# Fitting a Two-Helix Minibinder to a YdhG-like Protein

The site on this YdhG-like domain-containing protein poses a problem of mixed chemistry. Aromatic and aliphatic side chains offer surface to bury, but they lie among polar groups and lysine-rich loops. A binder must cover the nonpolar surface while compensating any polar group that it takes away from water.

Target sequence: MTDKKPFATIDEYISIFPADIQVILEKVRQAIHKAAPEAAETMSYAIPTFDLNGKHVVFFAGWKHHISLYPLPAGDEAFQQAIAHYKRAKGSIQFPLDKPIPYDLVVQIVTLLIKETPEKGS

Starting binder: QSEYRRFLRNLRLIIRLTRRAVRRELARLRREGNRRGEGAYRLVQIILADVEEEDRAVAAEEEEEEEEQ

Computed backbone of the complex, before any changes:
């Protein structure tokens, strides 16, 4: 039997962070909702998840020195230039907590993820 | 700083829960989802890589904290 359960809600997840980081995570959450107003909140892999049309669209996580978004969309050349100075793993992007979080870029990322994840069927 | 120590403790919890969930999903995808799962498999691997990087960063910070009293 597993001894500890993952957080059931994004509220629970955010609540364990320091107050200043909670504000940042809430703003990331709201930026995602701005890009995907009909997305459902859930928790997958123990991290905040947004589902649209039955599919995971985007995940975010708070870490020691940054936040991460998963996955990273392909986008176009202008998008690639916009993210060029952020640290990127092979499919995620990191935004340092000691610098302003680019919430408009978060909106742009989620918009691209929606476009690049076509709905199955109609 | 008790808030900072609690933060590090909570980060370790998040790391453990996420790693466990991701490893469980990887095992499931290998058993059941080879035909379905290239995108899902990559996503889970991306998250795992980030978790492992964070685990190392938190462990290093914990060692530094112990030295500073």
């Amino acid at each position: 039997m597993t001894d500890k359960k993952p957080f059931a809600t994004i509220d629970e997840y955010i609540s364990i962070f320091p107050a200043d980081i909670q504000v940042i995570l809430e703003k990331v959450r709201q930026a995602i909702h701005k890009a995907a107003p009909e997305a459902a909140e859930t928790m997958s892999y123990a991290i905040p998840t947004f589902d649209l049309n039955g599919k995971h669209v985007v995940f975010f996580a708070g870490w020691k020195h940054h936040i991460s978004l998963y996955p990273l969309p392909a986008g176009d050349e202008a998008f690639q230039q916009a993210i060029a100075h952020y640290k990127r793993a092979k499919g995620s992007i990191q935004f340092p907590l000691d610098k302003p979080i680019p919430y408009d870029l978060v909106v742009q990322i989620v918009t691209l993820l929606i476009k690049e994840t076509p709905e199955k069927g109609s | 700083q008790s808030e900072y120590r609690r933060f590090l403790r909570n980060l370790r919890l998040i790391i453990r829960l996420t790693r466990r969930a991701v490893r469980r999903e990887l095992a499931r995808l290998r058993r059941e989802g080879n035909r379905r799962g290239e995108g899902a498999y990559r996503l889970v691997q991306i998250i795992l890589a980030d978790v492992e990087e964070e685990d190392r960063a938190v462990a290093a910070e914990e060692e530094e904290e112990e030295e500073e009293q």

Every structure and every effect on binding described here is computed rather than measured.

In the starting model, the binder's first helix runs past the target's N-terminal loop, Ile16 and Phe17. Its second helix crosses the target strands bearing Phe59 and Tyr70, and both helices touch target Tyr45, Trp63 and Lys64. All mutations are made in the binder, and each design is built on and compared with the baseline, the best design up to that point.

## 1. Glutamate 3 to aspartate, alanine 27 to glutamate

Binder Glu3 only grazes target Pro18 and Ala19, and binder Ala27 has no lasting contact. The variant's predicted affinity for the target is maintained. Neither new carboxylate engages the target, which probably explains the lack of effect. The starting design remains the baseline.

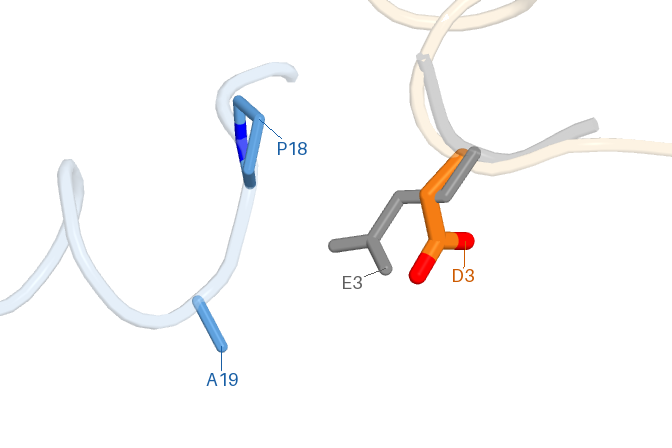
Glutamate 3 to aspartate beside target Pro18 and Ala19, with the old side chain in gray, the new one in orange and target residues in blue. Dashes in these pictures mark polar contacts in a single prediction; the text counts only contacts that most of the models share.

## 2. Arginine 16 to methionine, glutamate 61 to arginine

Binder Arg16 sits near the like charge of target Lys4, while binder Glu61 rests against target Lys64. The change seems to do nothing to predicted binding, and the baseline stands. Met16 makes no steady contact, and Arg61 still touches target Lys64, now with a positive charge. Relieving one repulsion while creating another may cancel out, or both may matter little.

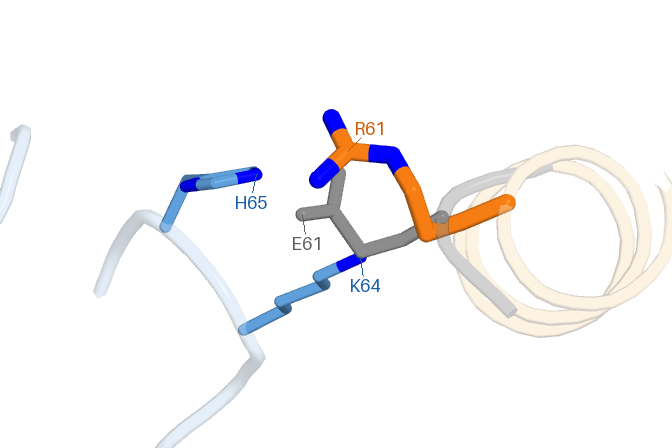
Glutamate 61 to arginine, with target Lys64 and His65.

## 3. Arginine 16 to proline, arginine 24 to methionine

Both positions lie in the first helix, Arg16 near target Lys4 and Arg24 without a regular partner. This variant is predicted to bind more loosely than the baseline and is dropped. Neither new residue holds the target, and binder Arg20 loses its hydrogen bond to the backbone of target Lys4. Since methionine is tolerated at position 16, proline is the likely cause: it lacks the amide hydrogen that a helix needs.

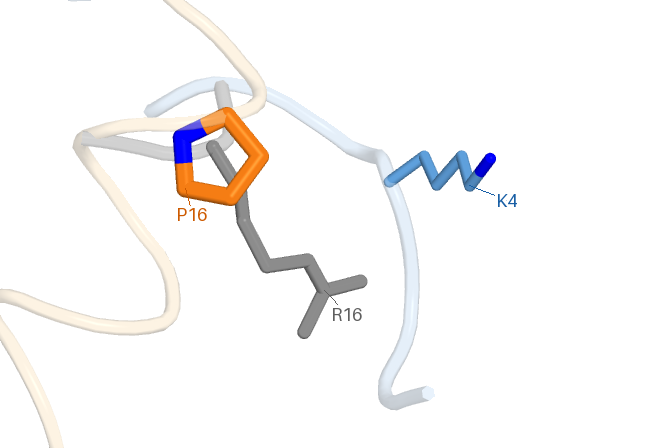
Arginine 16 to proline, with target Lys4.

## 4. Leucine 13 to arginine, leucine 43 to threonine

Binder Leu13 leans on target Lys4, and binder Leu43 on target Phe59 and Pro71. Against the target, the variant is predicted to perform better than the baseline, and both mutations are carried forward.

Arg13 hydrogen-bonds to the backbone of target Lys5 and lies against target Phe7, while binder Leu17 gains contact with target Lys5. The smaller Thr43 keeps only target Phe59. Arginine plausibly suits this loop, despite the nearby lysines, because it can reach a backbone carbonyl while covering an aromatic ring. Its contribution cannot be separated from the threonine's, however.

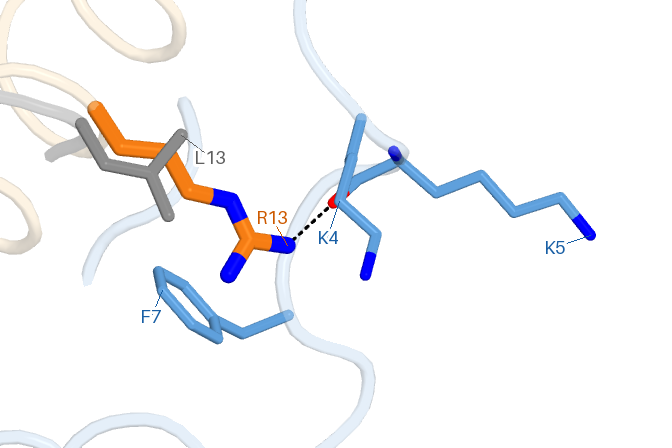
Leucine 13 to arginine, with target Lys4, Lys5 and Phe7.

## 5. Phenylalanine 7 to methionine, threonine 18 to leucine, isoleucine 46 to tryptophan

Binder Phe7 touches target Phe17, Pro18 and Lys64. Thr18 meets target Tyr45 and hydrogen-bonds to its backbone, and Ile46 fits against target Tyr70, Lys90, Gly91 and Ser92. Predicted affinity decreases sharply, so the baseline is kept.

Met7 retains target Phe17 and Pro18, and Leu18 trades the hydrogen bond for contact with target Ile47 and Trp63. Trp46 leaves target Tyr70 and Ser92 for Pro71. Binder Asn10, Arg13 and Ile14 also lose contacts, suggesting that the added bulk unseats the first helix.

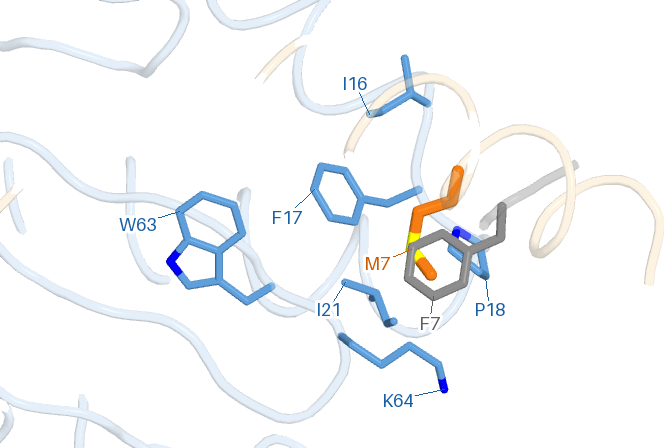
Phenylalanine 7 to methionine, with target Phe17, Pro18, Lys64 and their neighbors.

## 6. Arginine 13 to tyrosine, leucine 17 to aspartate, aspartate 50 to glutamine

Binder Arg13 and Leu17 hold the target's N-terminal loop, while binder Asp50 hydrogen-bonds to target Trp63, Ser68, Tyr70 and Gln94. The change seems to hurt predicted binding and is not kept. Tyr13 finds no stable partner, and Asp17 merely brushes target Pro6 and Ala46. Gln50 touches the aromatic rings, but its hydrogen bonds now go to target His66 and Gln94. Either the released loop or the rearranged polar network could account for the loss.

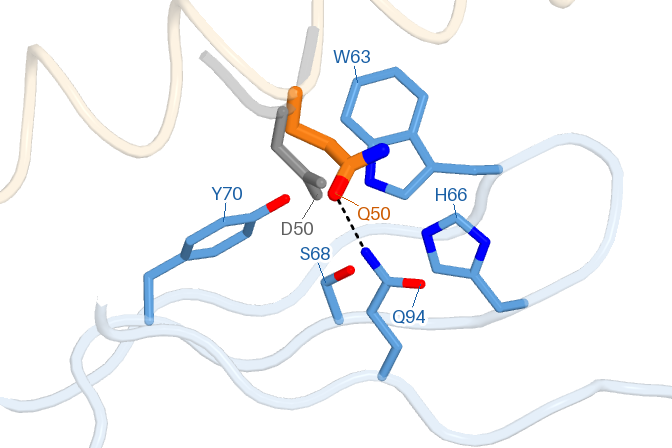
Aspartate 50 to glutamine, with target Trp63, His66, Ser68, Tyr70 and Gln94.

## 7. Leucine 17 to isoleucine, threonine 43 to phenylalanine

Binder Leu17 lies along target Lys4 and Lys5, and binder Thr43 meets target Phe59. The prediction flags this pair as probably looser than the baseline, which stays. Ile17 shifts to target Pro6 and Ala46, Phe43 spreads over target His56, Phe59 and Pro71, and binder Ile46 loses target Ser92. Altered branching at position 17 or crowding at 43 may outweigh the ring's added contact.

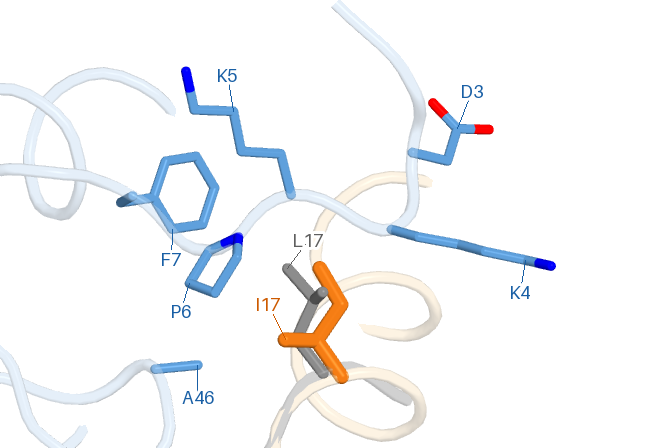
Leucine 17 to isoleucine, with target Asp3 through Phe7 and Ala46.

## 8. Valine 44 to tryptophan, glutamate 61 to histidine

Binder Val44 rests on target Tyr45. In this baseline, Glu61 forms a salt bridge with target Lys64 and a hydrogen bond with target His65. The variant is predicted to perform worse and is set aside. Trp44 moves to target Ser44 and Phe59, and His61 hydrogen-bonds to target Lys64 in place of the salt bridge. Binder Arg13 loses its hold on the target's N-terminal loop, so the large ring may disturb packing well beyond its own position.

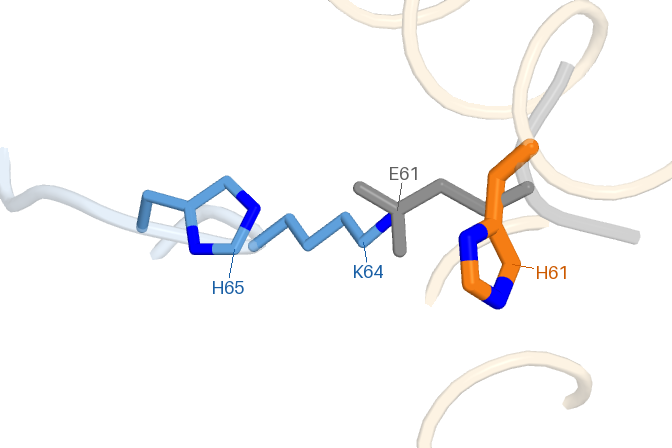
Glutamate 61 to histidine, with target Lys64 and His65.

## 9. Arginine 13 to glutamine, valine 44 to tryptophan

Binder Arg13 engages target Lys5 and Phe7, and binder Val44 touches target Tyr45. The variant's computed affinity decreases, leaving the baseline in place. Gln13 makes no lasting contact. Trp44 reaches target Tyr45 and Phe59, but binder Thr18 loses its hydrogen bond to the target backbone and binder Ile14 loses target Trp63. Both designs containing Trp44 fare worse, which suggests excess bulk, although neither tests it alone.

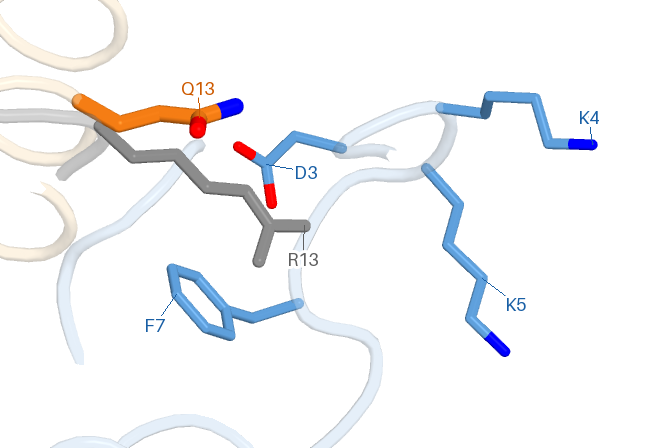
Arginine 13 to glutamine, with target Asp3, Lys4, Lys5 and Phe7.

## 10. Leucine 17 to lysine, valine 22 to methionine

Binder Leu17 contacts target Lys4 and Lys5, and binder Val22 contacts target Tyr45. The change appears to weaken modelled binding and is discarded. Met22 keeps the same partner, and Lys17 hydrogen-bonds to the backbone of target Lys4. Meanwhile, binder Asn10 loses its hydrogen bond to target Ile16, and binder Ile14 loses target Phe17. The new bond may come at the price of a poorer fit along the helix.

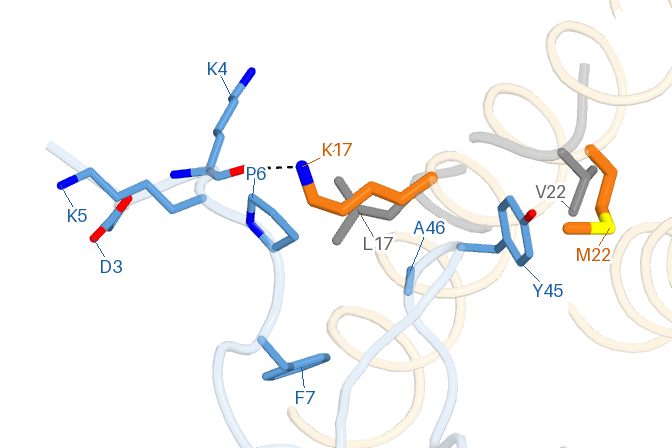
Leucine 17 to lysine and valine 22 to methionine, with target Asp3 through Phe7, Tyr45 and Ala46.

## 11. Phenylalanine 7 to histidine, threonine 18 to valine, glutamate 54 to aspartate

Binder Phe7 touches target Phe17, Pro18 and Lys64, and binder Thr18 bonds to the backbone of target Tyr45. Glu54 lies against target Trp63 and bonds to the backbone of target Lys64. This variant is predicted to bind more tightly, and it becomes the baseline with all three mutations.

His7 keeps target Phe17 and Pro18. Val18, similar in shape to threonine but nonpolar, gives up the hydrogen bond and settles against target Ala46, Ile47 and Trp63. Asp54 preserves its backbone bond with a shorter side chain. Nearby, binder Asp50 now packs against target Trp63 and hydrogen-bonds to target Ser92 instead. A snugger fit around the target's tryptophan is a plausible reason, though no single mutation can take the credit.

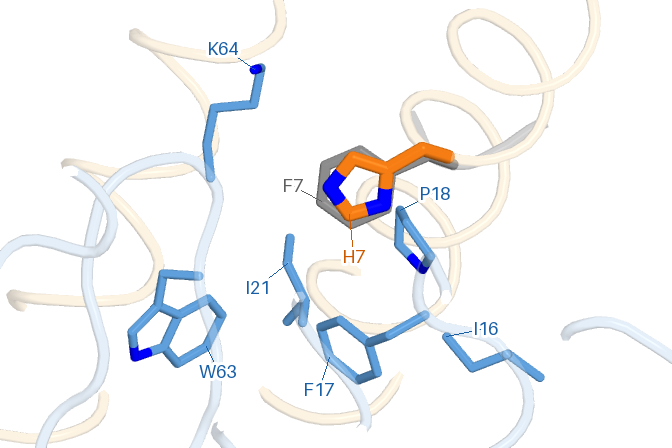
Phenylalanine 7 to histidine, with target Phe17, Pro18, Lys64 and their neighbors.

## 12. Valine 44 to leucine, glutamate 53 to alanine

Binder Val44 sits on target Tyr45, and binder Glu53 now hydrogen-bonds to target Gln94. The variant is predicted to perform on par with the baseline, which is retained. Leu44 preserves the tyrosine contact, while Ala53 loses touch with the target. Position 44 apparently accepts a modestly larger aliphatic group, and the bond from position 53 seems dispensable.

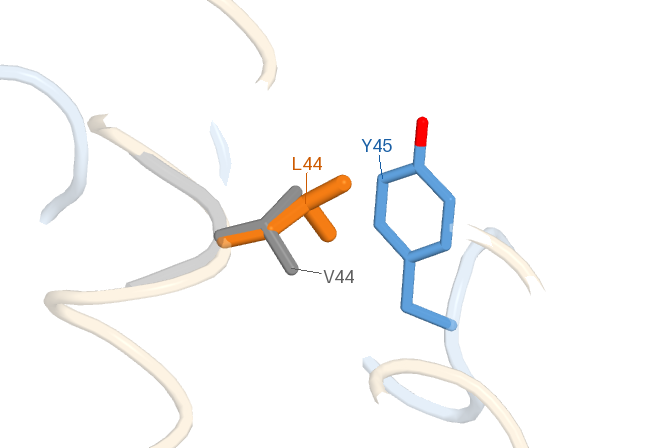
Valine 44 to leucine, with target Tyr45.

## 13. Arginine 42 to serine, valine 58 to tyrosine

Binder Arg42 and Val58 only skim target Gly91 and Lys64, respectively. Predicted affinity falls steeply, and neither mutation is kept. Ser42 has no steady partner, Tyr58 presses against target Lys64, and binder Asp50 loses its bond to target Ser92. Yet binder Glu53 and Glu61 gain salt bridges, so the contacts do not explain a loss this large.

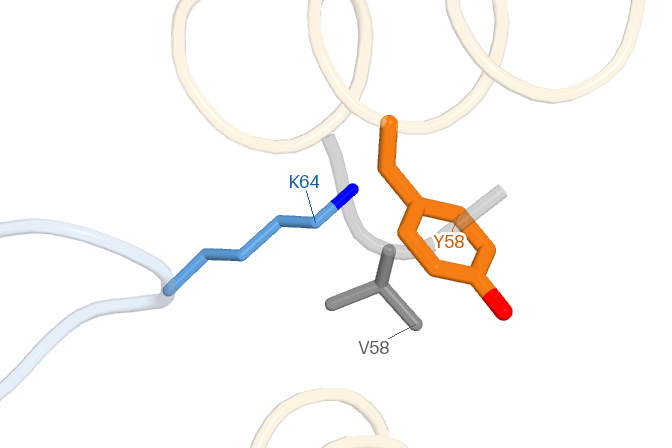
Valine 58 to tyrosine, with target Lys64.

## 14. Leucine 11 to isoleucine, alanine 49 to threonine

Binder Leu11 lies against target Trp63 and Lys64, and binder Ala49 against target Lys90. The change seems to hurt predicted binding, so the baseline holds. Thr49 keeps the same partner, but Ile11 exchanges leucine's partners for target Phe17. Isoleucine branches closer to the backbone and may be the wrong shape to reach the tryptophan, although an effect of the threonine cannot be excluded.

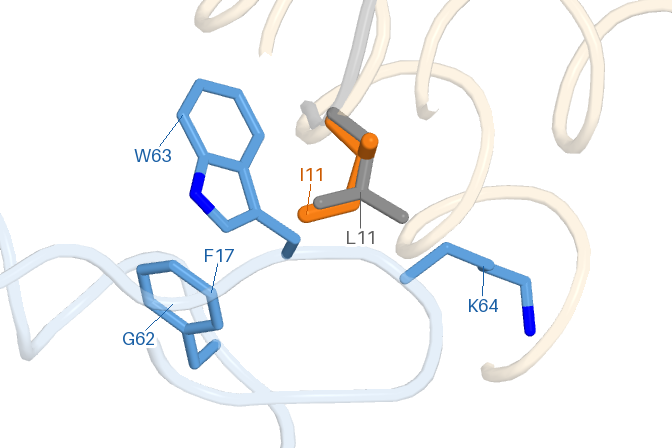
Leucine 11 to isoleucine, with target Phe17, Gly62, Trp63 and Lys64.

## 15. Glutamate 25 to phenylalanine, arginine 42 to lysine

Binder Glu25 touches target Tyr45, and binder Arg42 has only glancing contact with target Gly91. In predicted binding, this pair is probably indistinguishable from the baseline, and it is not adopted. Phe25 meets the same tyrosine, while Lys42 stays free of the target. An aromatic ring apparently adds little to the packing that glutamate already supplies.

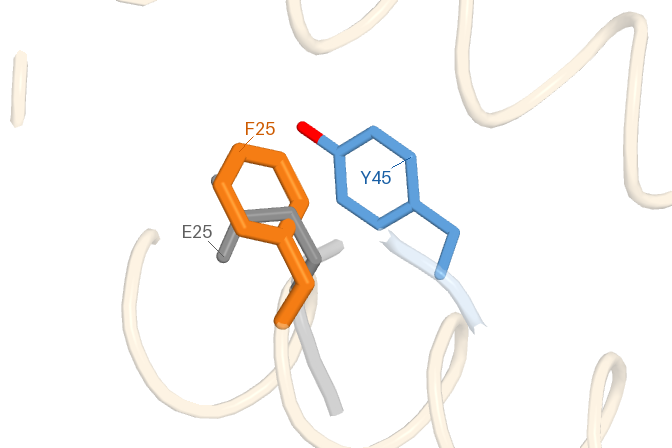
Glutamate 25 to phenylalanine, with target Tyr45.

## 16. Histidine 7 to lysine, threonine 43 to aspartate, valine 51 to tyrosine

Binder His7 covers target Phe17 and Pro18, while binder Thr43 and Val51 meet target Phe59 and Trp63, respectively. The variant is predicted to perform far worse than the baseline and is rejected. The binder shifts, Lys7 and Asp43 disengage, and binder Asn10 lets go of target Ile16. Tyr51 still touches target Trp63. Charged groups are probably poor partners for these nonpolar patches, and the larger ring may push the binder aside.

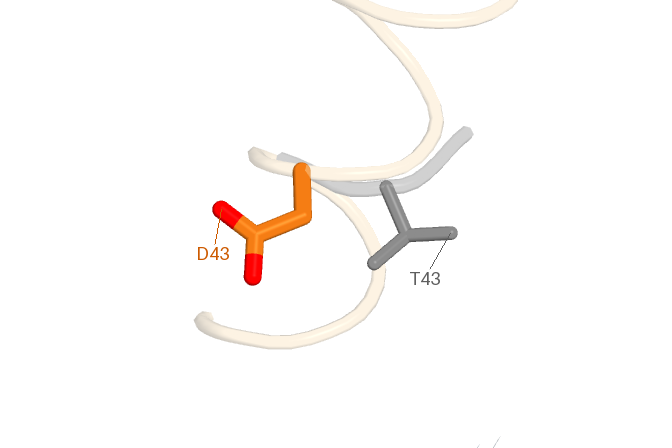
Threonine 43 to aspartate, with the old binder laid onto the new pose and no target residue close enough to draw.

## 17. Leucine 11 to arginine, arginine 13 to alanine, glutamate 25 to aspartate

Binder Leu11 contacts target Trp63 and Lys64. Arg13 now lies against target Met1, Asp3 and Phe7 and bonds to the backbone of target Lys5, while binder Glu25 touches target Tyr45. Computed affinity decreases greatly, and the baseline is unchanged. Arg11 keeps only target Lys64, Ala13 falls short of the loop, and Asp25 stays on the tyrosine. Weakening the hold on both the tryptophan and the loop probably explains the result.

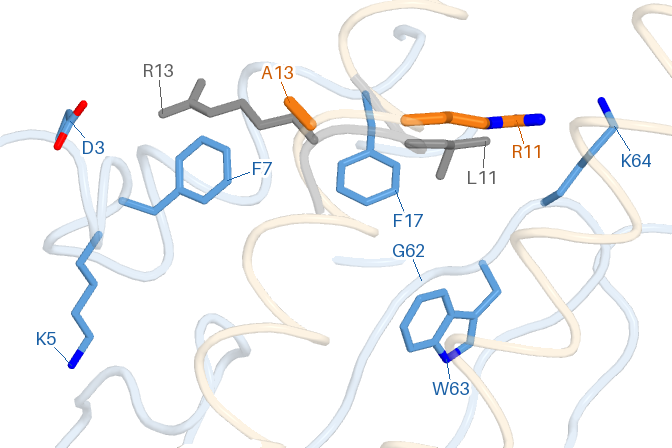
Leucine 11 to arginine and arginine 13 to alanine, with target residues including Lys5, Phe7, Trp63 and Lys64.

## 18. Arginine 13 to aspartate, glutamate 25 to aspartate, isoleucine 47 to leucine

Binder Arg13 holds the target's N-terminal loop, and binder Glu25 and Ile47 touch target Tyr45 and Tyr70, respectively. The change seems to hurt predicted binding badly and is not carried forward. The binder adopts a different pose, with neither new aspartate engaged and Leu47 against target Tyr45, Phe59 and Tyr70. Aspartate is short and cannot donate arginine's hydrogen bond, which may release the loop, but the rearrangement obscures individual effects.

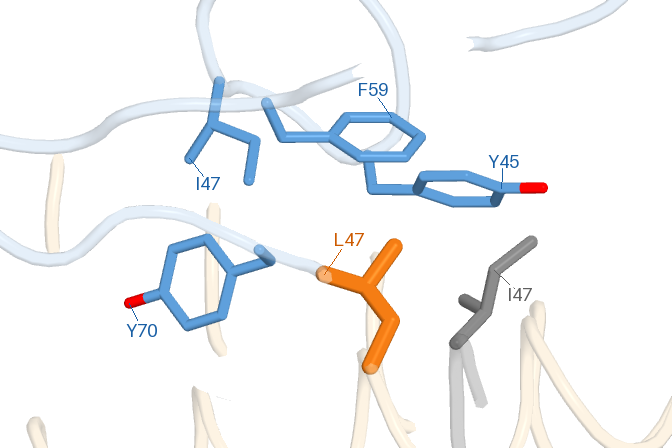
Isoleucine 47 to leucine, with the old binder laid onto the new pose beside target Tyr45, Ile47, Phe59 and Tyr70.

## 19. Glutamate 53 to glutamine, aspartate 54 to proline, arginine 56 to proline

Binder Glu53 bonds to target Gln94, binder Asp54 engages target Trp63 and Lys64, and binder Arg56 lies near the like charge of target Lys90. This variant is predicted to bind far more loosely than the baseline and is dropped. It cannot be placed reliably on the target, so its contacts are unknown. Two closely spaced prolines probably break the second helix.

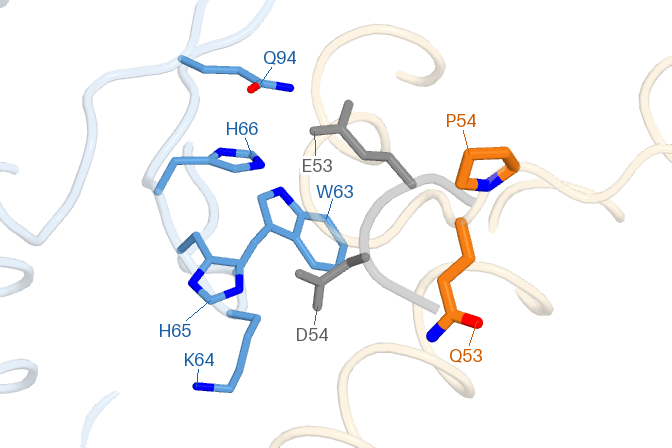
Aspartate 54 to proline and glutamate 53 to glutamine, with the variant laid onto the earlier design's pose beside target Trp63 through His66 and Gln94.

## What the target asks of a binder

Design 11 is the best overall, with a confidently modelled interface and better predicted binding than the start. It carries phenylalanine 7 to histidine, leucine 13 to arginine, threonine 18 to valine, leucine 43 to threonine and glutamate 54 to aspartate.

Final binder: QSEYRRHLRNLRRIIRLVRRAVRRELARLRREGNRRGEGAYRTVQIILADVEEDDRAVAAEEEEEEEEQ

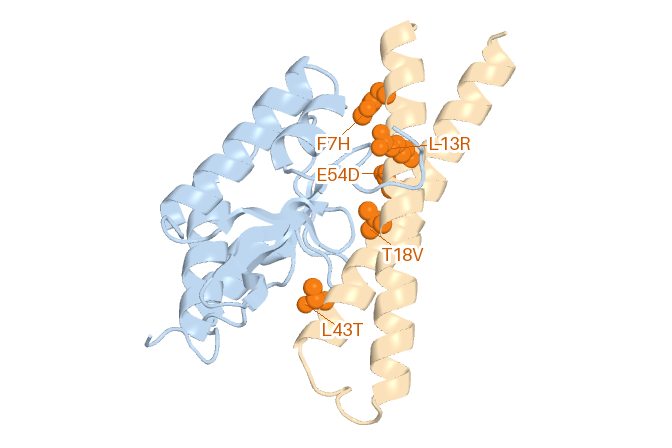
The whole final complex, with the target in pale blue, the binder in pale orange and side chains that differ from the start as orange spheres.

Because the mutations come in groups, preferences at single positions are inferences. On the binder's first helix, the predictions favor Arg13 and Leu17 against the target's N-terminal loop, and the aliphatic Leu11 and Val18 against target Trp63. Binder His7 suffices to cover target Phe17 and Pro18. Binder Asn10 and Ile14, which are never varied, supply a hydrogen bond and nonpolar packing around target Ile16.

On the second helix, the predictions favor compact side chains: Thr43 on target Phe59, valine or leucine at 44 on target Tyr45, isoleucines at 46 and 47 on target Tyr70, and valine at 51 on target Trp63. Short carboxylates serve the polar groups, with binder Asp50 bonding to target Ser68, Tyr70, Ser92 and Gln94, and binder Asp54 to the backbone of target Lys64.

The predictions disfavor designs that put proline within a helix, give up binder Arg13, place charges at binder positions 7, 11, 17 or 43, or introduce large aromatic rings at 43, 44, 46, 51 or 58. Overall, they favor modest nonpolar side chains fitted to the target's own rings, with polar groups placed where they can hydrogen-bond without disturbing that fit.